The target was a nuclease from Alphaproteobacteria, possibly a single domain of the full protein. Its binding site comprised two exposed β-strand edges, a neighbouring helix and the surrounding loops.

Target sequence: MLGSVISFFLFIIYMDNPEAKEPGFINYDGDTFKATFRLQGVDTPELKGKCAYETSIAKKAKIFTEKFLKRKLVSISTFGIDKYGRVLAKVSSGEDDLGELLISEGLARKWRGKRESWC

Starting sequence of the 73-residue minibinder: MRKAIVRFFDKDGKLLSAHDALVSFEDNTVLAIFKDDDGDEATLKIKQDLDEFEITIHIPGADRVRGFEIKLL

In silico complex, binder last:
């Protein structure tokens, strides 16, 4: 029956939604997805900082993070979305949490609801 | 490149798949290359910018992934 085939085809077209399954994820198809995520609960200095001190700490934090990602075991888990659509995540290696280590090393601060000056 | 095992997890923390991978570390990028269950090329790429990470995953069922683990051998 031609009518049934046409209706089924139109139904498939309208049900094909290429957008992400959750906010903050870009899903091009079932085989590829892309997301930006950020460390939960951490306020890091910016590489384009407002003062030399902020830029200096940001460079050290970047190097620390690069070294952490080279550890023998790296796990990333996600939960929640920030107000900018970025996925909130934890990055860990066994019992070590990257965000907590950055804070303990003085390379980041606990997020208190807004960005705080490093200057 | 380093030999590694890459594991993918769903929103409930259940294992979706595990793969024998080769991993490279260049600048701010971690790239894992492996085969999916059908033998086709698959990848996991992490671009780091301080506390922000751009992650791209190319593998069947990538839209279900909510966590992953890289274990260097």
């Amino acid at each position: 029956m031609l009518g049934s085939v046409i209706s089924f085809f139109l139904f498939i077209i309208y049900m094909d939604n290429p957008e992400a399954k959750e906010p903050g994820f870009i899903n091009y198809d079932g085989d590829t997805f892309k997301a930006t995520f950020r460390l939960q609960g951490v306020d890091t200095p910016e590489l384009k900082g407002k003062c030399a001190y902020e830029t200096s700490i940001a460079k050290k934090a970047k190097i620390f993070t690069e070294k952490f990602l080279k550890r023998k075991l790296v796990s990333i888990s996600t939960f929640g979305i920030d107000k900018y659509g970025r996925v909130l995540a934890k990055v860990s290696s066994g019992e070590d949490d990257l965000g907590e280590l950055l804070i303990s090393e003085g390379l980041a601060r606990k997020w208190r609801g807004k960005r705080e000056s490093w200057c | 490149m380093r030999k590694a095992i890459v594991r993918f997890f769903d929103k409930d923390g259940k294992l979706l798949s595990a793969h024998d991978a080769l991993v490279s570390f260049e600048d701010n990028t971690v790239l894992a290359i492996f085969k999916d269950d059908d033998g086709d090329e698959a990848t996991l790429k992490i671009k780091q910018d301080l506390d922000e990470f751009e992650i791209t995953i190319h593998i069947p069922g990538a839209d279900r992934v909510r966590g992953f683990e890289i274990k260097l051998l």

All structures and binding changes described here were computed, not measured. Each variant was made from and compared with the baseline, the best design at that point, and its changes were carried forward only where stated.

The first variant was F25S+Q48R+E52R+H58T. Binder Phe25 lay against target Lys70, Gln48 contacted the target helix, Glu52 formed a salt bridge with target Arg86, and His58 was peripheral. Predicted binding was greatly reduced, and no reliable complex was obtained. Repulsion between binder Arg52 and target Arg86 may have contributed, but the changes were not separated.

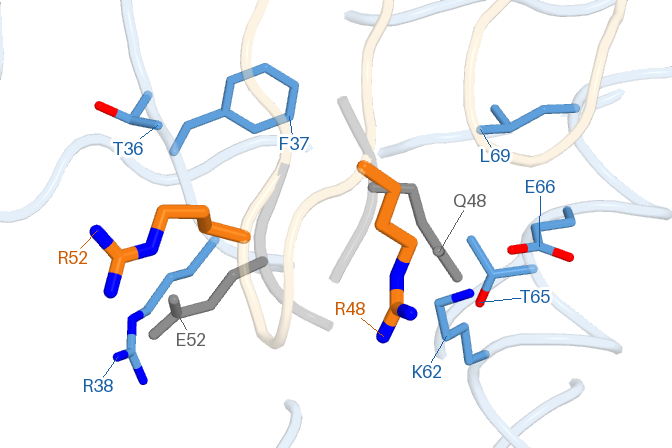
Q48R and E52R near target Arg38, Lys62 and Leu69, with old side chains in gray, new ones in orange and target residues in blue. Dashes in these pictures mark polar contacts in a single prediction; some don't hold up in repeat predictions, and the text doesn't count them.

F53E replaced a binder ring nestled among target Phe37, Leu39, Thr65, Leu69 and Val91. This change was predicted to impair binding severely. The binder could no longer be placed with confidence, probably because burying a carboxylate in this largely hydrophobic pocket is costly.

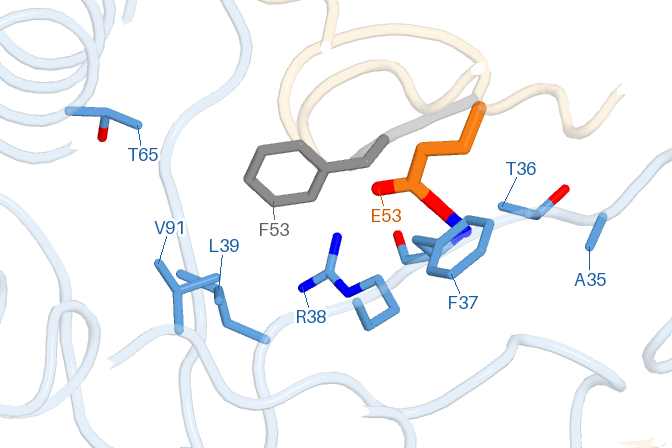
F53E among target Phe37, Leu39, Thr65 and Val91.

V30L+D63F altered binder Val30, which touched target Leu69, and Asp63, which grazed target Asn27, Gly30 and Phe33. The variant scored far below the baseline. Binder Phe63 rested on target Gly30, but Leu30 scarcely met target Leu69, and binder Glu69 lost its hydrogen bond to target Ser75. Added bulk at either position may have disturbed the fit.

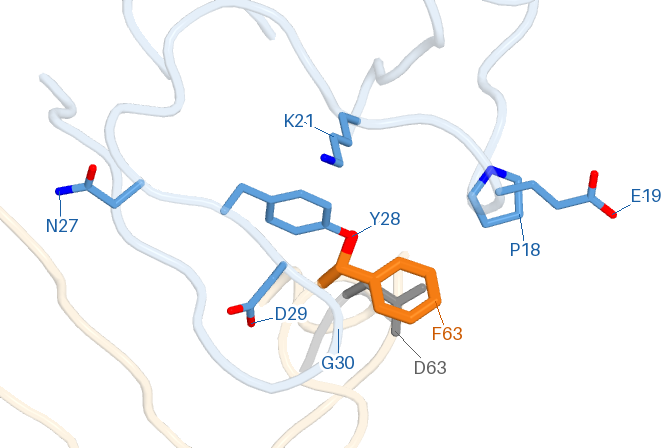
D63F near target Asn27, Tyr28, Asp29 and Gly30.

I70L changed a binder strand residue whose backbone paired with target Val74. Predicted affinity was much lower. Leu70 paired with target Ile76 instead, and distant contacts disappeared, including the backbone bond from binder Asp51 to target Leu39. This suggested that the strand had slipped out of register, perhaps because leucine lacks the β-branching that favours an extended backbone.

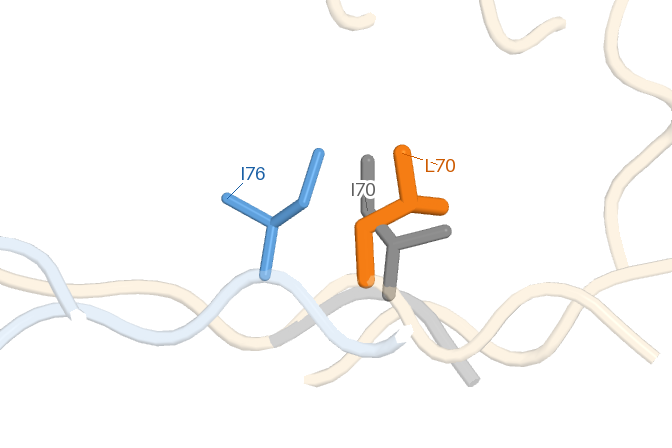
I70L beside target Ile76, with the old binder superimposed on the new pose.

L50I involved a binder loop residue seated against target Thr44, Ala58, Ala61 and Lys62. Predicted binding was improved, and the variant became the baseline. Ile50 kept those contacts and added a hydrogen bond from its backbone to target Thr65. The differently branched side chain probably settled the loop better against the helix.

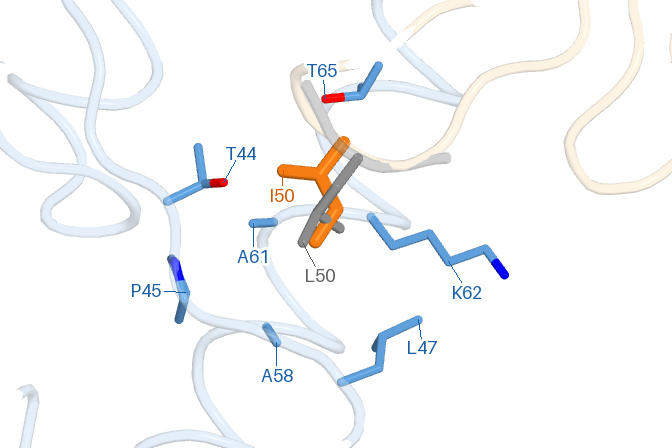
L50I among target Thr44, Ala58, Ala61, Lys62 and Thr65.

I50T+F53L+E54N+I55L replaced that isoleucine and the binder's pocket residue Phe53, along with Glu54 and Ile55, which met target Lys34 and Phe37, respectively. By the model, this variant was less likely to bind. Thr50 lost the helix contacts, and Leu53 retained target Phe37 but not the rest of the pocket. Asn54 traded a salt bridge for a hydrogen bond to target Thr36, while Leu55 behaved like its predecessor. Poorer nonpolar packing at binder positions 50 and 53 was a plausible cause.

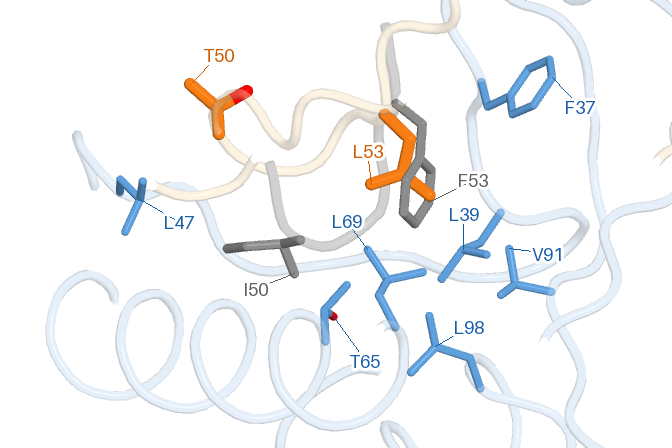
F53L and I50T with target Phe37, Leu39, Leu47 and Thr65.

D51P+E52Q+E54K+P60E removed the binder's peripheral Pro60 and the acidic residues that formed salt bridges with target Arg38, Arg86 and Lys34. Binder Asp51 had also hydrogen-bonded to target Leu39 and Thr44. Predicted binding was sharply reduced, with no dependable docked arrangement. Loss of charge complementarity probably contributed, as might proline's rigid backbone, which cannot donate a hydrogen bond.

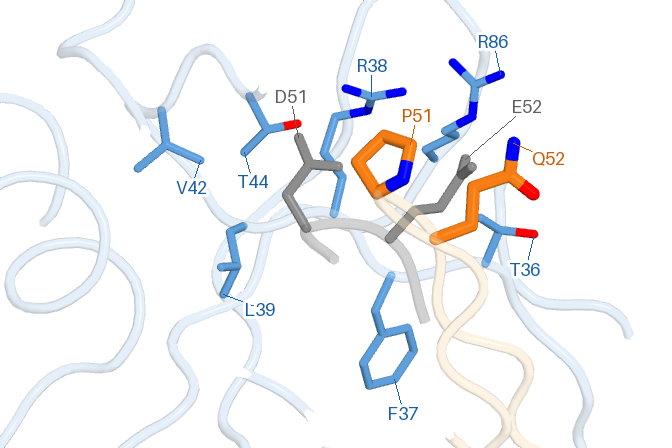
D51P and E52Q, superimposed on the earlier design's pose, near target Arg38, Leu39, Thr44 and Arg86.

A62L enlarged a binder loop residue that lay against target Asp31 and Phe33 and shared a backbone bond with target Gly30. The variant scored below the baseline. Leu62 kept only a glancing contact with target Phe33, although binder His58 now reached target Asp31. The larger side chain apparently prevented the loop from approaching closely.

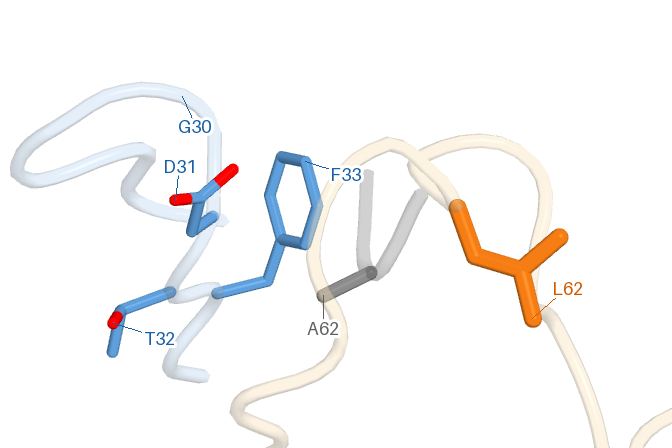
A62L beside target Gly30, Asp31, Thr32 and Phe33.

F25V replaced the binder ring resting on target Lys70. Predicted affinity was lower. Val25 still touched that lysine, so the contacts alone did not explain the result, though a broad ring may cover lysine's aliphatic stem better.

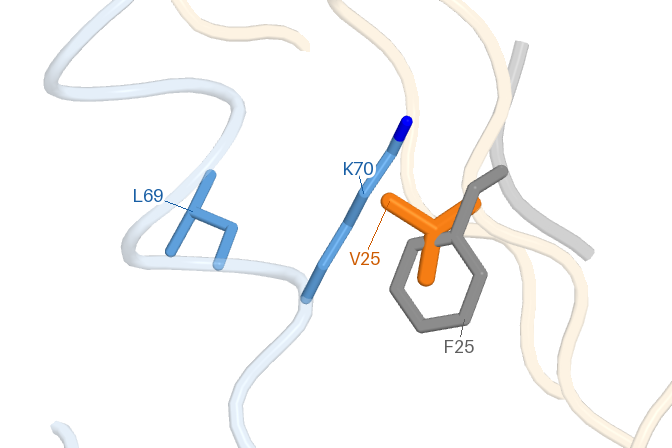
F25V beside target Leu69 and Lys70.

F25Q+Q48R+T56I+I59T changed the same ring and binder Gln48, which hydrogen-bonded to the backbone of target Lys62, plus the marginal Thr56 and Ile59, a backbone partner of target Asp31. Together, the changes were predicted to impair binding greatly. Arg48 lay against target Glu66 and Leu69 without the former hydrogen bond, Gln25 bonded to the backbone of target Leu69, Ile56 reached target Lys34, and Thr59 kept its pairing. Elsewhere, binder Val30 and Glu52 parted from target Leu69 and Arg86, respectively. No single cause could be assigned.

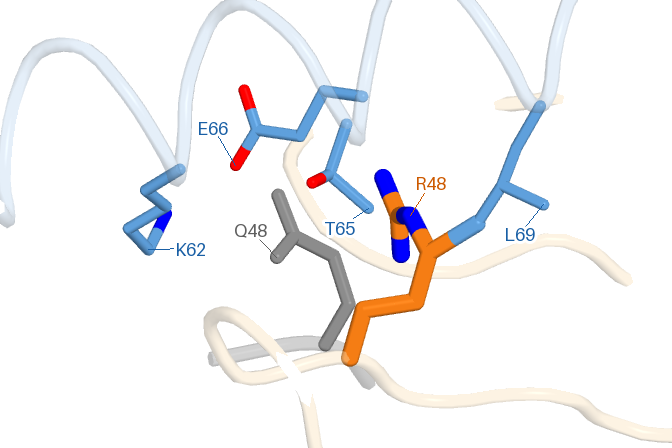
Q48R beside target Lys62, Thr65, Glu66 and Leu69.

R66F+I70V altered binder Arg66, which touched target Phe25, formed a salt bridge with target Glu22 and paired with target Thr78, and binder Ile70, the partner of target Val74. Predicted binding was reduced. Phe66 kept only a hydrogen bond from its backbone to target Thr78, whereas Val70 stayed in register. Loss of the arginine's contacts seemed the likelier explanation.

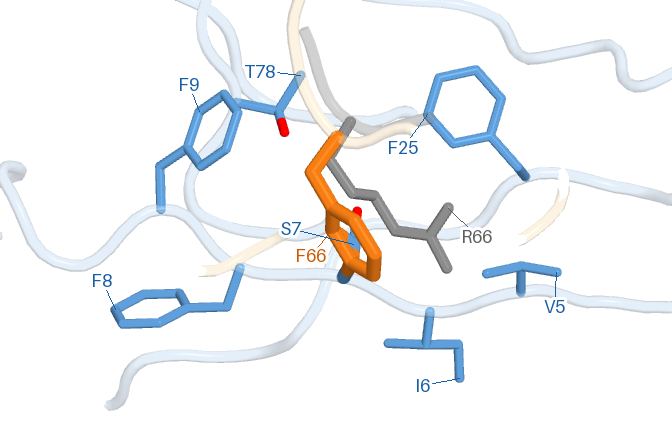
R66F with target Phe8, Phe9, Phe25 and Thr78.

E54D+H58K shortened binder Glu54, the salt-bridge partner of target Lys34, and replaced His58, which skimmed target Asp31 and Thr32. This variant scored above the baseline, and both changes were carried forward. Asp54 hydrogen-bonded to target Thr36 in place of the salt bridge, binder Thr56 settled against target Lys34, and Lys58 remained peripheral. The shorter acid may have fitted the paired strands better, although its effect was not isolated.

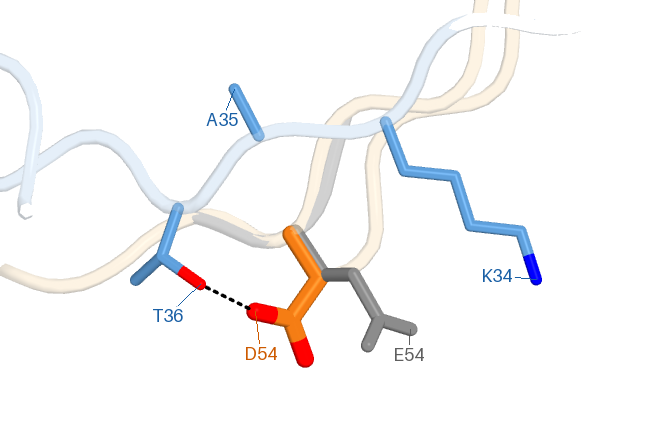
E54D opposite target Lys34, Ala35 and Thr36.

G67K added a side chain where the binder had only brushed target Ile76 and Ser77. Predicted binding was essentially unchanged, and the baseline was retained. Lys67 lay on target Ser77, and binder Glu69 gained packing against target Ser75, but these contacts with small polar residues apparently added little.

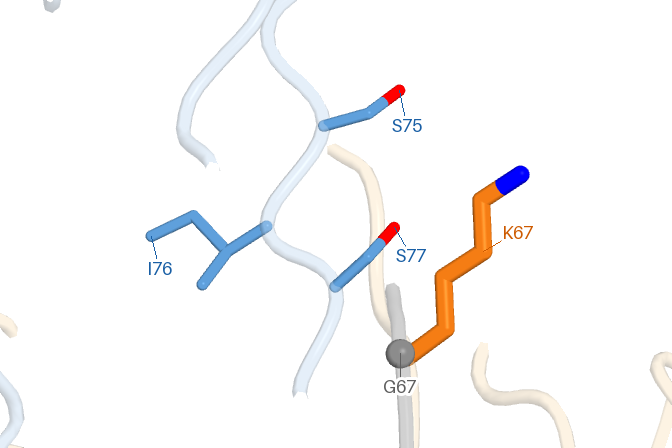
G67K opposite target Ser75, Ile76 and Ser77.

E26D+I55V shortened binder Glu26, which had no persistent target contact, and Ile55, which paired with target Ala35 and touched target Phe37. The variant scored about level with the baseline and was not adopted. Val55 preserved both interactions, suggesting that a smaller hydrophobic residue sufficed. New backbone bonds from binder Gly61 and Ala62 to target Gly30 brought no evident net benefit.

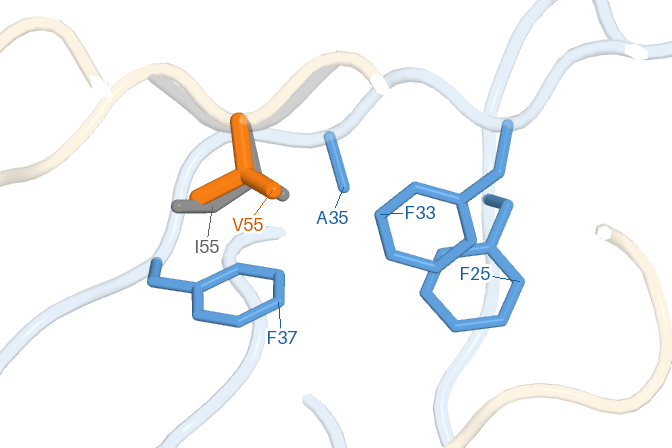
I55V near target Phe25, Phe33, Ala35 and Phe37.

F68V changed a binder residue that met target Ile76 through both its ring and its backbone. The change was predicted to impair binding. Val68 kept the backbone bond but lost the packing, and binder Glu69 lost its hydrogen bond to target Ser75. Valine was probably too small to replace the ring, even though binder Ile55 now reached target Ile76.

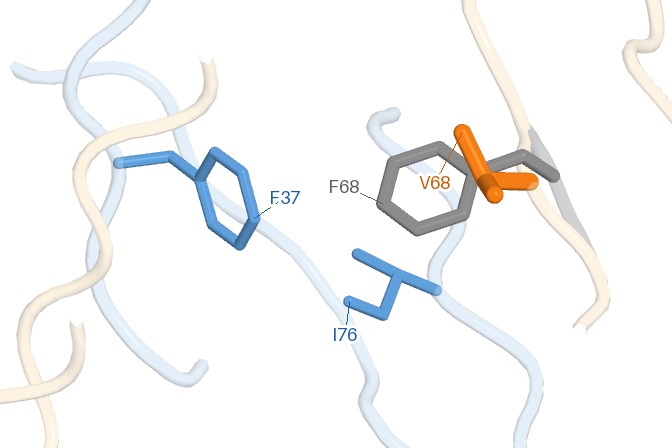
F68V with target Phe37 and Ile76.

N28D+Q48A+I55V+G67K revisited binder Ile55 and Gly67, beside target Phe37 and Ser77. It also replaced binder Asn28, which grazed target Lys62, and Gln48, which engaged target Lys62, Thr65 and Leu69. Predicted affinity was higher, and all four changes entered the baseline. Asp28 formed a salt bridge with target Lys62, while Ala48 largely withdrew from the helix. Val55 and binder Phe68 both touched target Phe37, and Lys67 met target Ser77. Since I55V and G67K had appeared in neutral variants, the salt bridge was a plausible source of the gain, though the alanine or a combined effect could not be excluded.

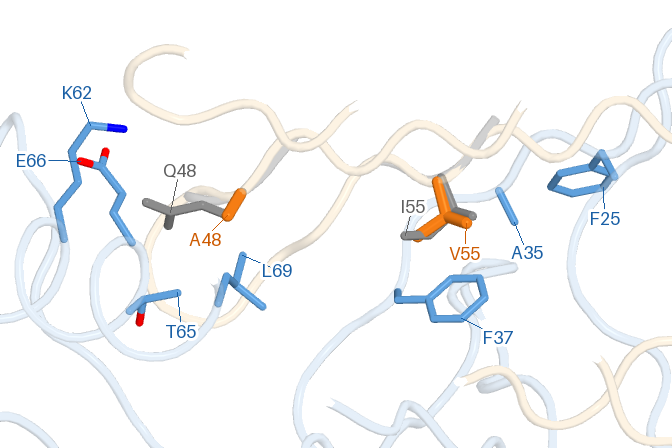
I55V and Q48A with target Ala35, Phe37, Lys62, Thr65 and Leu69.

I57W+I70V changed binder Ile57, which paired with and rested on target Phe33, and Ile70, opposite target Val74. Predicted affinity was about the same, so the baseline stood. Trp57 spread across target Phe25, Phe33, Lys34, Ala35 and Phe37, and Val70 held its register, but binder Glu69 lost its contacts with target Ser75. Gains and losses may have cancelled.

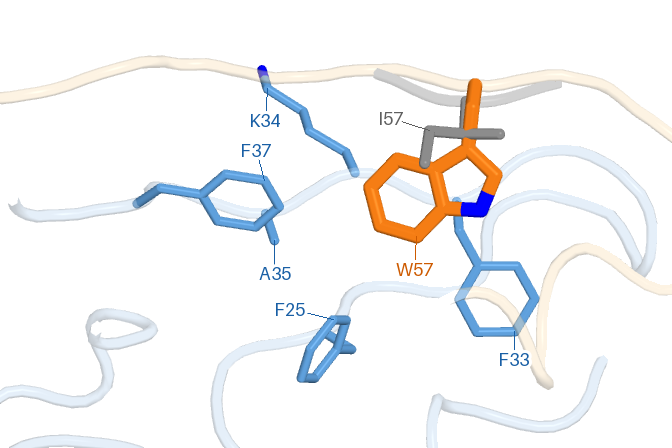
I57W among target Phe25, Phe33, Lys34, Ala35 and Phe37.

F25L+D51H replaced the binder ring on target Lys70 and the binder aspartate that engaged target Arg38, Leu39 and Thr44. The model rated this variant less likely to bind. Leu25 still touched target Lys70, and His51 kept its neighbours but made a hydrogen bond rather than a salt bridge to target Arg38. Binder Val30 also lost contact with target Leu69. Removal of the charge, the ring or both may have been responsible.

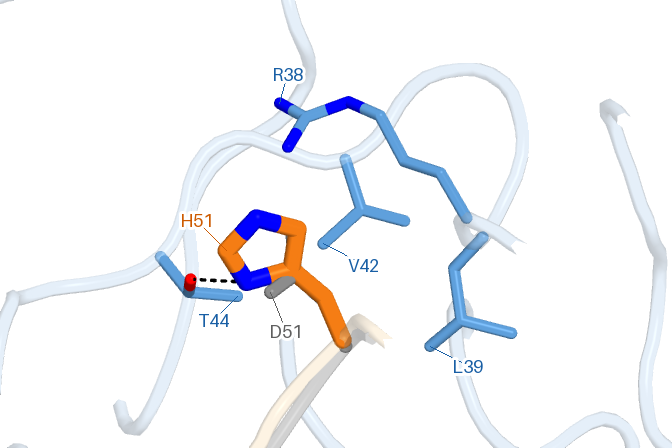
D51H beside target Arg38, Leu39, Val42 and Thr44.

The best design overall carried N28D+Q48A+L50I+E54D+I55V+H58K+G67K. Its predicted binding was greatly improved over the start, and its interface was modelled with confidence.

Final sequence: MRKAIVRFFDKDGKLLSAHDALVSFEDDTVLAIFKDDDGDEATLKIKADIDEFDVTIKIPGADRVRKFEIKLL

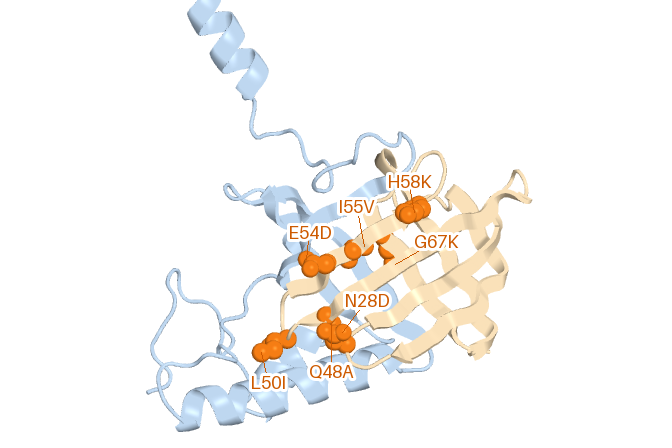
The final complex, with the target in pale blue, the binder in pale orange and side chains that differ from the start as orange spheres.

Overall, the predictions favoured a binder that paired with both target strand edges, using positions 51 to 59 along target Leu39 to Asp31 and positions 66 to 72 along target Thr78 to Lys72. On this framework, they favoured hydrophobic binder side chains of particular shapes: Phe53 in the pocket between strand and helix, Ile50 against the helix, Phe68 on target Ile76 and Phe25 on target Lys70. A small residue suited binder position 62, and β-branched residues preserved the register at 70. Variants with valine at 55 or tryptophan at 57 were tolerated.

Around this core, the favoured design matched the target's charges, with binder Asp51 and Glu52 at the basic patch of target Arg38 and Arg86, binder Asp28 at target Lys62, and binder Arg66 at target Glu22. Binder Asp54 supplied a hydrogen bond to target Thr36. Support for these polar choices came only from combined changes. The predictions most directly disfavoured a buried charge at binder position 53, leucine at 62 or 70, and valine in place of the rings at 25 or 68. Combinations that stripped the acids from 51 or 52, or enlarged both 30 and 63, were also disfavoured, and extra contacts alone did not ensure higher predicted affinity.